The target is a putative minor capsid protein from Macrococcus canis.

Target sequence: MTQLPLSFLIHEMEYHEFYGSDSWDTDLYRDPVTVKNIRFDETTVYSKDLTERKIVANGVVFVDGFHSTPILDYKEESKVYINGKKYIIVKVIPCYQPQSNTIHHYELEVV

Starting nanobody, numbered sequentially along the chain: EVQLVESGGGVVQPGGSLRLSCVASRITYRLYAMAWYRQTPGNQRDWLATIYIGDITDYADSVKGRFTVSRDNAKNTVYLQMNSLRPEDTALYYCRDNRYDYWGQGTLVTVSS

Predicted complex (target, then binder):
Amino acid sequence: MTQLPLSFLIHEMEYHEFYGSDSWDTDLYRDPVTVKNIRFDETTVYSKDLTERKIVANGVVFVDGFHSTPILDYKEESKVYINGKKYIIVKVIPCYQPQSNTIHHYELEVV
Amino acid sequence: EVQLVESGGGVVQPGGSLRLSCVASRITYRLYAMAWYRQTPGNQRDWLATIYIGDITDYADSVKGRFTVSRDNAKNTVYLQMNSLRPEDTALYYCRDNRYDYWGQGTLVTVSS
Repeated sequence: MTQLPLSFLIHEMEYHEFYGSDSWDTDLYRDPVTVKNIRFDETTVYSKDLTERKIVANGVVFVDGFHSTPILDYKEESKVYINGKKYIIVKVIPCYQPQSNTIHHYELEVV
Repeated sequence: EVQLVESGGGVVQPGGSLRLSCVASRITYRLYAMAWYRQTPGNQRDWLATIYIGDITDYADSVKGRFTVSRDNAKNTVYLQMNSLRPEDTALYYCRDNRYDYWGQGTLVTVSS
């Protein structure tokens, strides 16, 4: 129905999907994928805890369900590179179209 | 815990206008994807409008052309401008954060002669 505007989606990222650890506790990643037409918003994300506010993320990546390519299922603990800097995905938040199960966009909280 | 507070409801004649506000209670909370719903007694909440990051908006057919959703990120506030109000628009109006299951307590709009 609607999309994030392409003029907003001015960044790209290199996505390395986490799929486990080896016997030496080294994190394992699938071959990298360049995801085009995303938006990286460097912002502080706080926990929901009313008694103690903790920083849980230092940025949010917006991935549009139409303009951002390729289409992926994102995994927590995966790493992404944006402008040469490494981040780890700590939360994947799907935002659906208002009256369907179709993804409008993802919000990926990263540290 | 974030609280969303709706305001601006009241009694208005058919054809009138109201502007509803939805304010997040915590200043550090970001309003990315926000929606308006309404509910009449005995019915499910009906989706009305959504505003996304990048100021993209979407509307239910029942209100398209009459209602406008907007926001002011500096004030952590989302608005619903309601024009050409009809008696069937009488309901309790809620805002919702689409990222999380956060709902306000609602603001009552009554459209009557």

All structures and binding effects described here are predicted by computation, not measured.

## Mutant 1: R30F

R30F, in the binder's CDR1, is predicted to weaken binding relative to the starting design, which serves as the baseline until a mutant improves on it. Arg30 hydrogen-bonds to the target's Thr43, whereas the mutant cannot be placed reliably on the target. A rigid, nonpolar ring probably suits this polar spot less well than a flexible, charged side chain.

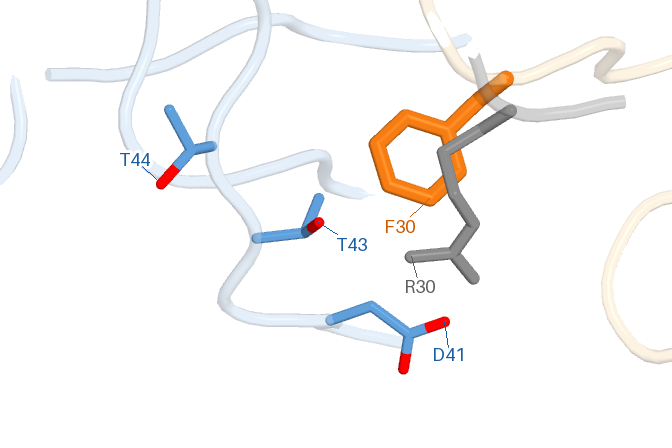
R30F near target Asp41, Thr43 and Thr44, with the old side chain gray, the new one orange and target residues blue. Throughout, dashed lines are the polar contacts of just the one model drawn; a bond that most other predictions lack is treated as absent in the text.

## Mutant 2: A33K

The CDR1 change A33K is predicted to weaken binding greatly. Ala33 only grazes the target's Cys95, and with lysine there the complex has no dependable arrangement. A light contact need not mean spare room: this position may be unable to accommodate a long, charged side chain.

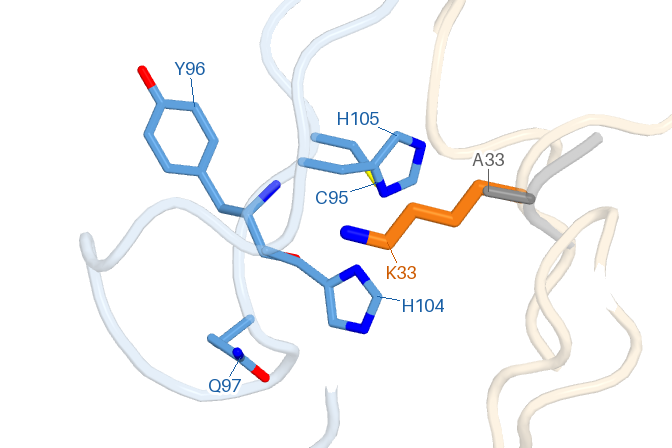
A33K laid onto the baseline pose, near target Cys95, Tyr96, His104 and His105.

## Mutant 3: I53K

In CDR2, I53K also brings a large predicted weakening of binding. Ile53 rests against a hydrophobic patch formed by the target's Leu4, Phe8 and Phe62. The mutant's placement is uncertain, but lysine would presumably give up good nonpolar packing and pay to bury its charge.

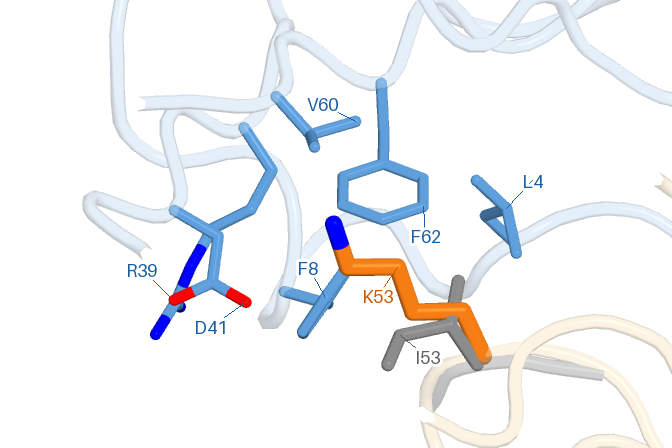
I53K superimposed on the baseline pose, with target Leu4, Phe8, Val60 and Phe62.

## Mutant 4: Y100N

Y100N, in CDR3, leaves predicted binding about the same, and the baseline keeps its tyrosine. Tyr100 lies against the target's Lys48 and Ile93, while the smaller asparagine reaches only Lys48. The ring's contact with Ile93 therefore seems to contribute little in this design.

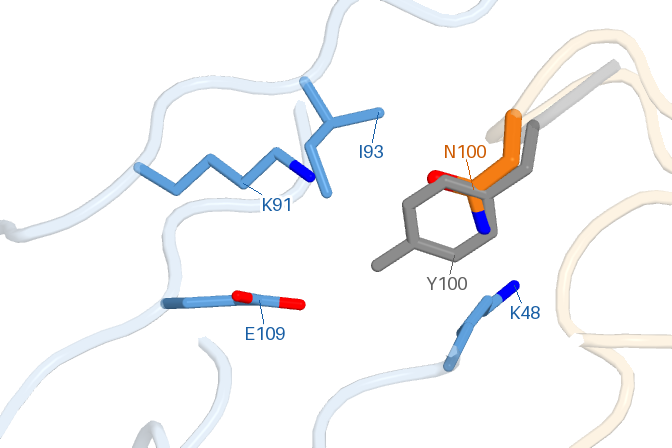
Y100N beside target Lys48, Lys91, Ile93 and Glu109.

## Mutant 5: I56Y and D58T

Together, the CDR2 changes I56Y and D58T are predicted to weaken binding sharply. Both original residues meet the target's N-terminal loop, Ile56 at Thr2 and Pro5, and Asp58 at Thr2. The mutant adds bulk and removes a negative charge there, and it yields no trustworthy pose. This pair alone cannot tell us which change does the harm.

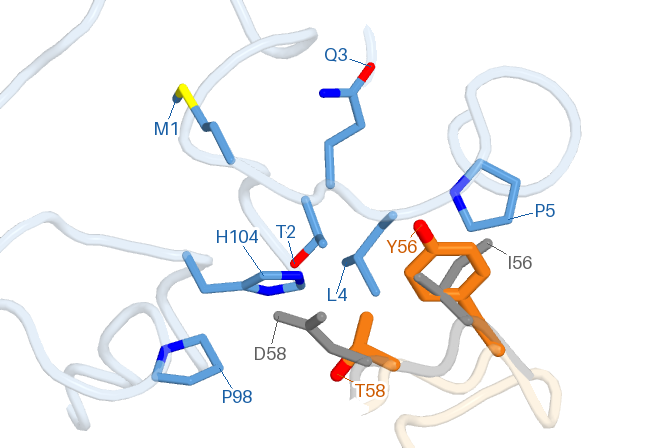
I56Y and D58T with target Met1 through Pro5, Pro98 and His104.

## Mutant 6: Y32V and Y102Q

Combining Y32V in CDR1 with Y102Q in CDR3 has essentially no effect on predicted binding, and neither change is kept. Tyr32 covers the target's strand residues Val60, Phe62 and Glu107, while valine merely brushes Glu107. Likewise, Gln102 retains only a trace of Tyr102's contact with target Lys48.

Elsewhere, the binder's Val2 now meets Lys48, and its Arg26 leans on target Asp49 and hydrogen-bonds to that residue's backbone. These gains may offset the losses, so an unchanged result does not show that the tyrosines are idle.

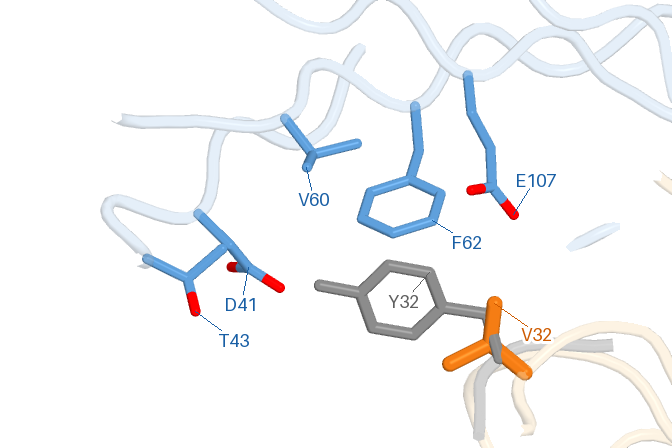
Y32V facing target Val60, Phe62 and Glu107.

## Mutant 7: I56Y

On its own, I56Y is predicted to weaken binding. Ile56 fits against the target's Thr2 and Pro5, whereas the tyrosine mutant has no reliable placement, perhaps because the ring is too large. The loss is smaller than in mutant 5, which suggests that D58T adds a cost of its own, at least alongside Tyr56.

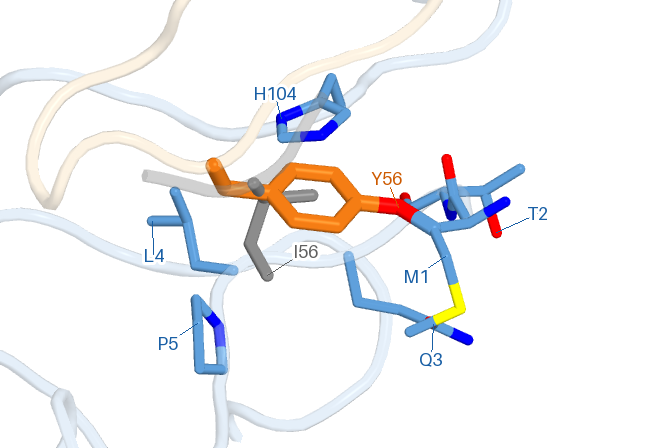
I56Y beside target Met1 through Pro5 and His104.

## Mutant 8: T28L and I56K

T28L in CDR1 and I56K in CDR2 are jointly predicted to weaken binding greatly. Thr28 makes only glancing contact with the target's Tyr46 and Arg53, while Ile56 sits against Thr2 and Pro5. A charge next to the nonpolar proline ring is a plausible problem, but the new contacts are uncertain and neither change is isolated.

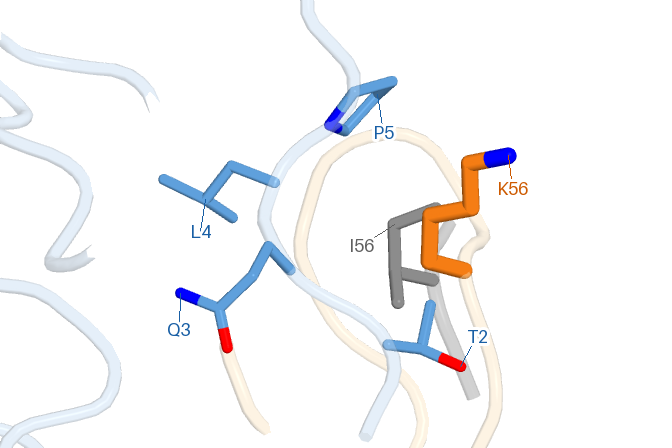
I56K near target Thr2, Gln3, Leu4 and Pro5.

## Mutant 9: R30K

Predicted binding holds steady with R30K, so the baseline stays as it is. Lysine gives up arginine's hydrogen bond to the target's Thr43 and hardly reaches that residue. That bond thus appears dispensable, and the cost of R30F more likely reflects the loss of charge or flexibility, both of which lysine preserves.

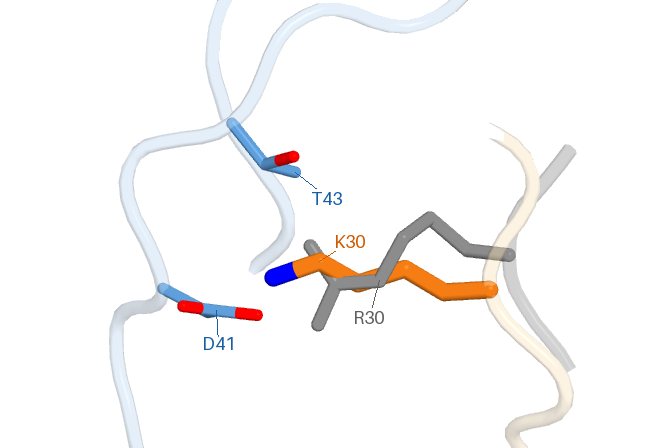
R30K next to target Asp41 and Thr43.

## Mutant 10: T28I

T28I makes no appreciable difference to predicted binding and is not carried forward. Threonine's faint contacts with the target's Tyr46 and Arg53 give way to an isoleucine with no consistent partner. Added hydrophobic surface generally helps only when it has something to rest against.

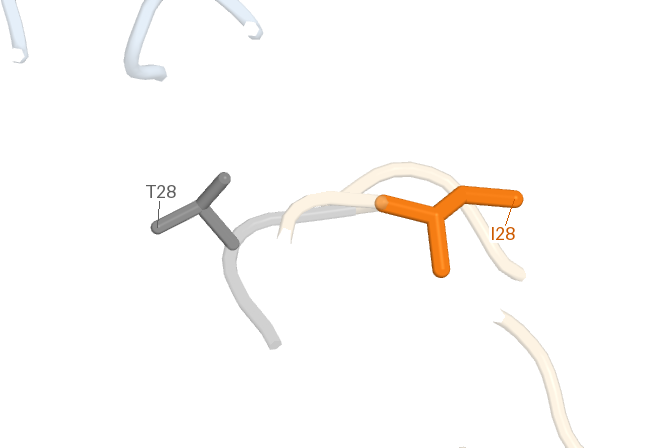
T28I with the baseline binder laid onto the mutant's pose, and no target residue close enough to be drawn.

## Mutant 11: A33D and Y52G

A33D in CDR1, paired with Y52G in CDR2, is predicted to weaken binding severely. In the baseline, Tyr52 lies on the target's Cys95, His104 and His105, and Ala33 just reaches Cys95. Glycine removes the aromatic surface, while aspartate introduces a charge that may be hard to bury. Either could explain why no convincing complex emerges.

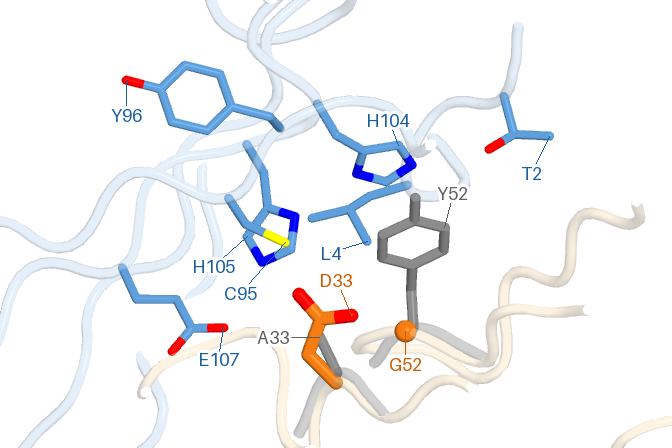
Y52G and A33D overlaid on the baseline pose, near target Cys95, His104, His105 and Glu107.

## Mutant 12: A33L and D58G

With A33L and D58G, binding is predicted to weaken. Leucine enlarges the small side chain beside the target's Cys95, and glycine removes the one touching Thr2. The resulting pose is too uncertain to separate these effects. All three mutants that enlarge Ala33 fare worse, although only A33K tests that position alone.

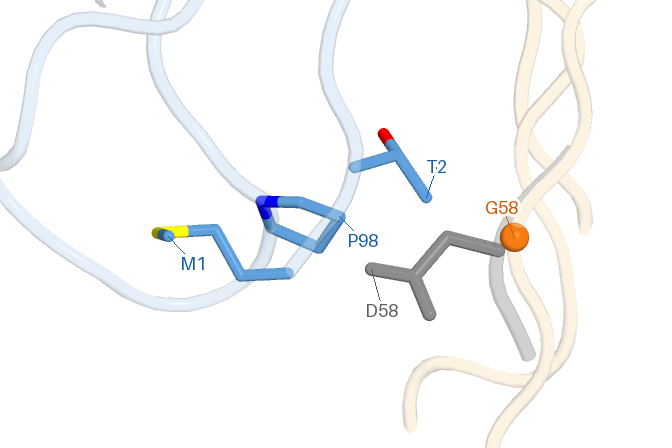
D58G with target Met1, Thr2 and Pro98.

## Mutant 13: I56V

I56V is predicted to strengthen binding, and this mutant becomes the baseline. Valine touches the same target residues as isoleucine, Thr2 and Pro5, so the contacts alone do not explain the gain. One possibility is that a branched, nonpolar side chain with one carbon fewer fits the N-terminal loop more comfortably, consistent with the poor showing of tyrosine.

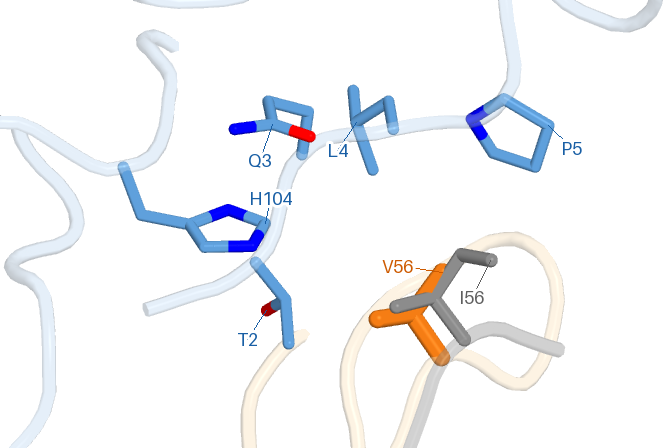
I56V beside target Thr2 through Pro5 and His104.

## Mutant 14: Y32I and D58N

Adding Y32I and D58N to the Val56 baseline is predicted to weaken binding greatly. Here Tyr32 still covers the target's Val60, Phe62 and Glu107, while Asp58 rests on target Pro98. The mutant cannot be positioned with confidence. The tolerance of Y32V in mutant 6 casts some suspicion on D58N, but that mutant had a different side chain and a different partner change, so the cause remains open.

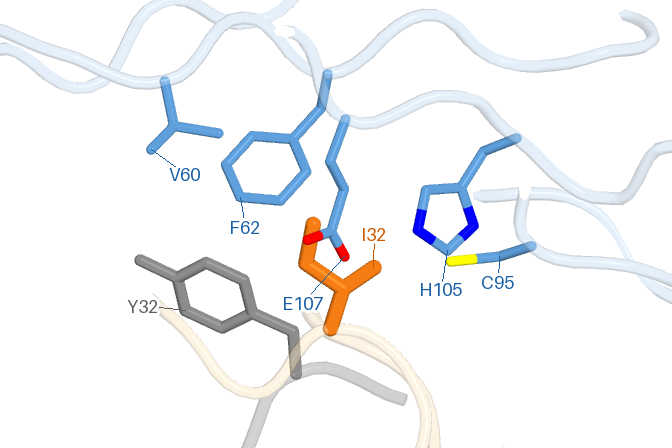
Y32I laid onto the baseline pose, facing target Val60, Phe62 and Glu107.

## Mutant 15: Y52W and R99W

Introducing two tryptophans, Y52W in CDR2 and R99W in CDR3, is predicted to weaken binding. In this baseline, Tyr52 lies against the target's His104 and His105 and hydrogen-bonds to the backbone of Tyr96. Trp52 loses that bond but keeps both histidine contacts, adding a hydrogen bond to His104 and packing against target Pro98.

Arg99 touches the target's Ile93 and Cys95 and forms a salt bridge with Glu107. Trp99 instead lies against Ile93, Glu107 and Glu109, with a backbone hydrogen bond to target Lys48. The binder's Asp58 also gains a hydrogen bond to target Thr2. These new contacts apparently fail to repay the lost interactions or the cost of fitting two large rings.

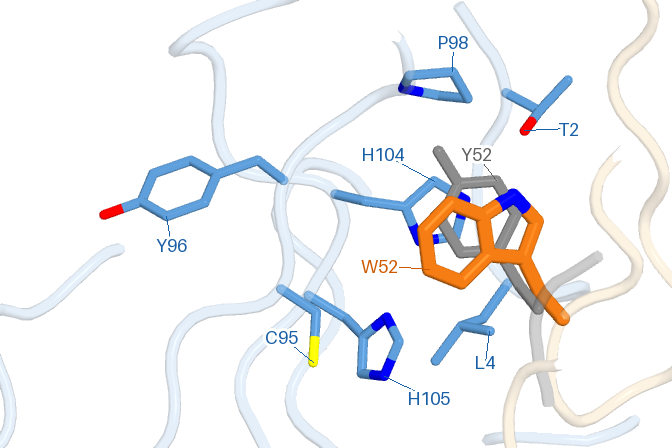
Y52W among target Cys95, Tyr96, Pro98, His104 and His105.

## Mutant 16: R99Y

A large weakening of binding is predicted for R99Y. It removes the arginine that pairs with the target's Glu107 and lies along Ile93 and Cys95, and no well-defined pose results. A rigid aromatic ring may suit this partly charged site poorly, though the result cannot distinguish the effect of shape from that of charge.

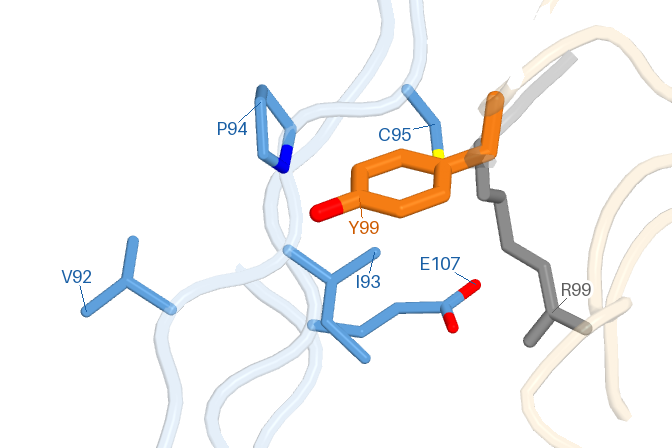
R99Y near target Ile93, Pro94, Cys95 and Glu107.

## Mutant 17: V56T

V56T is predicted to weaken binding. Threonine keeps valine's contact with the target's Thr2 but trades Pro5 for Gln3, hydrogen-bonding to the Gln3 backbone. Meanwhile, the binder's Tyr52 loses its bond to the backbone of target Tyr96. Because threonine and valine are nearly the same size, the comparison suggests that nonpolar packing is worth more here than a new hydrogen bond.

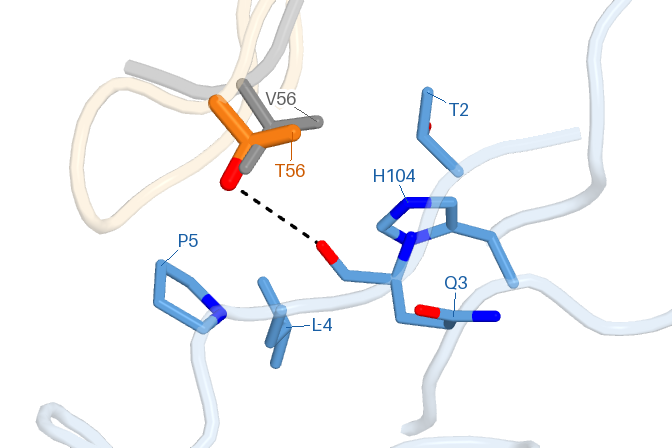
V56T beside target Thr2, Gln3, Leu4 and Pro5.

## Mutant 18: R26F and R99E

R26F in CDR1 and R99E in CDR3 together are predicted to strengthen binding, and both join I56V in the baseline. Arg26 has no stable partner, whereas Phe26 lies against the target's Arg53, a pairing that can offer cation–π attraction. Glu99 exchanges arginine's salt bridge to target Glu107 for one to Lys48. It touches Ile93 and Glu107, placing two negative charges close together.

The target's Lys48 also gains packing from the binder's Tyr29, a hydrogen bond with the Arg30 backbone and a salt bridge with Asp97. Two contacts disappear: the bond from binder Tyr52 to the target's Tyr96 backbone, and the packing of binder Asp58 against Pro98. The network around Lys48 and the new ring contact plausibly outweigh these losses and the repulsion, but neither change can be credited alone.

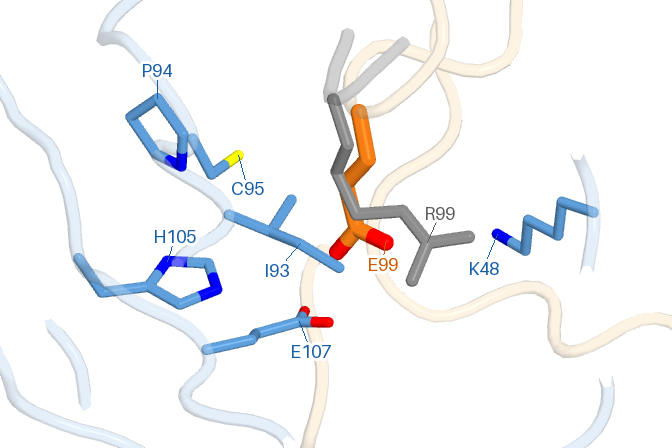
R99E with target Lys48, Ile93, Cys95 and Glu107.

## Mutant 19: N98Q

The CDR3 change N98Q is predicted to strengthen binding greatly, and it is kept. Asn98 scarcely reaches the target's Cys95. Glutamine, one methylene longer, settles against Cys95 and Pro98 and hydrogen-bonds to the backbone of target Tyr96. The binder's framework residue Tyr37 gains a hydrogen bond to the Pro98 backbone, while its Tyr52 loses contact with Cys95. The extra length probably brings the same amide group within reach of a backbone partner.

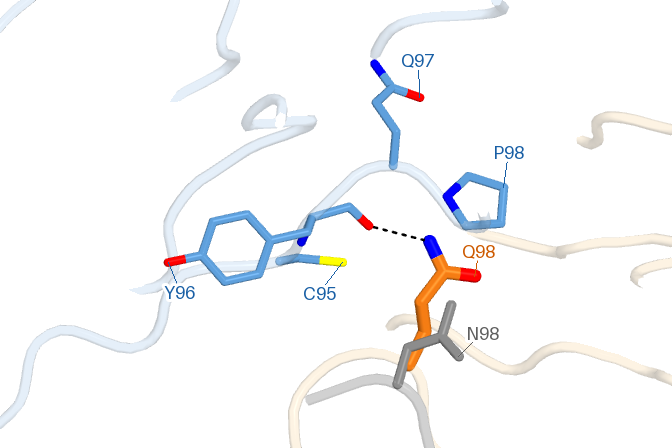
N98Q alongside target Cys95, Tyr96, Gln97 and Pro98.

## What the predictions favor

The best design is mutant 19, which carries R26F, I56V, N98Q and R99E. It has a confidently modelled interface and is predicted to bind far more strongly than the starting nanobody.

Final sequence: EVQLVESGGGVVQPGGSLRLSCVASFITYRLYAMAWYRQTPGNQRDWLATIYIGDVTDYADSVKGRFTVSRDNAKNTVYLQMNSLRPEDTALYYCRDQEYDYWGQGTLVTVSS

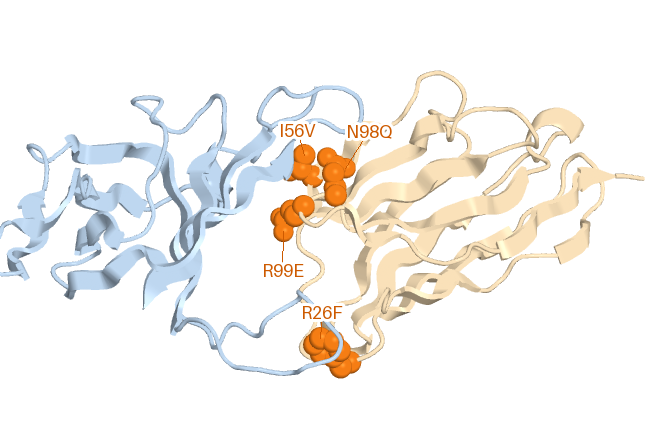
The whole final complex, with the target pale blue, the binder pale orange and side chains that differ from the start as orange spheres.

Along the target's Cys95 to Pro98 stretch, the predictions favor glutamine at binder position 98, long enough both to pack and to hydrogen-bond to the backbone. The binder's Tyr37 and Trp47 also engage Pro98, and its Tyr52 covers the nearby His104 and His105. Toward the target's N terminus, the preference is for branched, nonpolar side chains: isoleucine at binder position 53 against Leu4, Phe8 and Phe62, and the compact valine at 56 against Thr2 and Pro5.

Around the target's Lys48, the favored design supplies the acidic Asp97 and Glu99, supported by Tyr29, Arg30, Tyr100 and Tyr102. The evidence for Glu99 comes only in combination with Phe26, which rests on target Arg53. In the starting design, T28I, R30K, Y100N and the Y32V and Y102Q pair are tolerated without predicted gain.

The predictions argue against lysine at binder positions 33 and 53, phenylalanine at 30, tyrosine at 99, and a bulky or polar residue at 56. They also support keeping Ala33 small and retaining Tyr52 and Asp58, although the last two are only ever replaced alongside another change.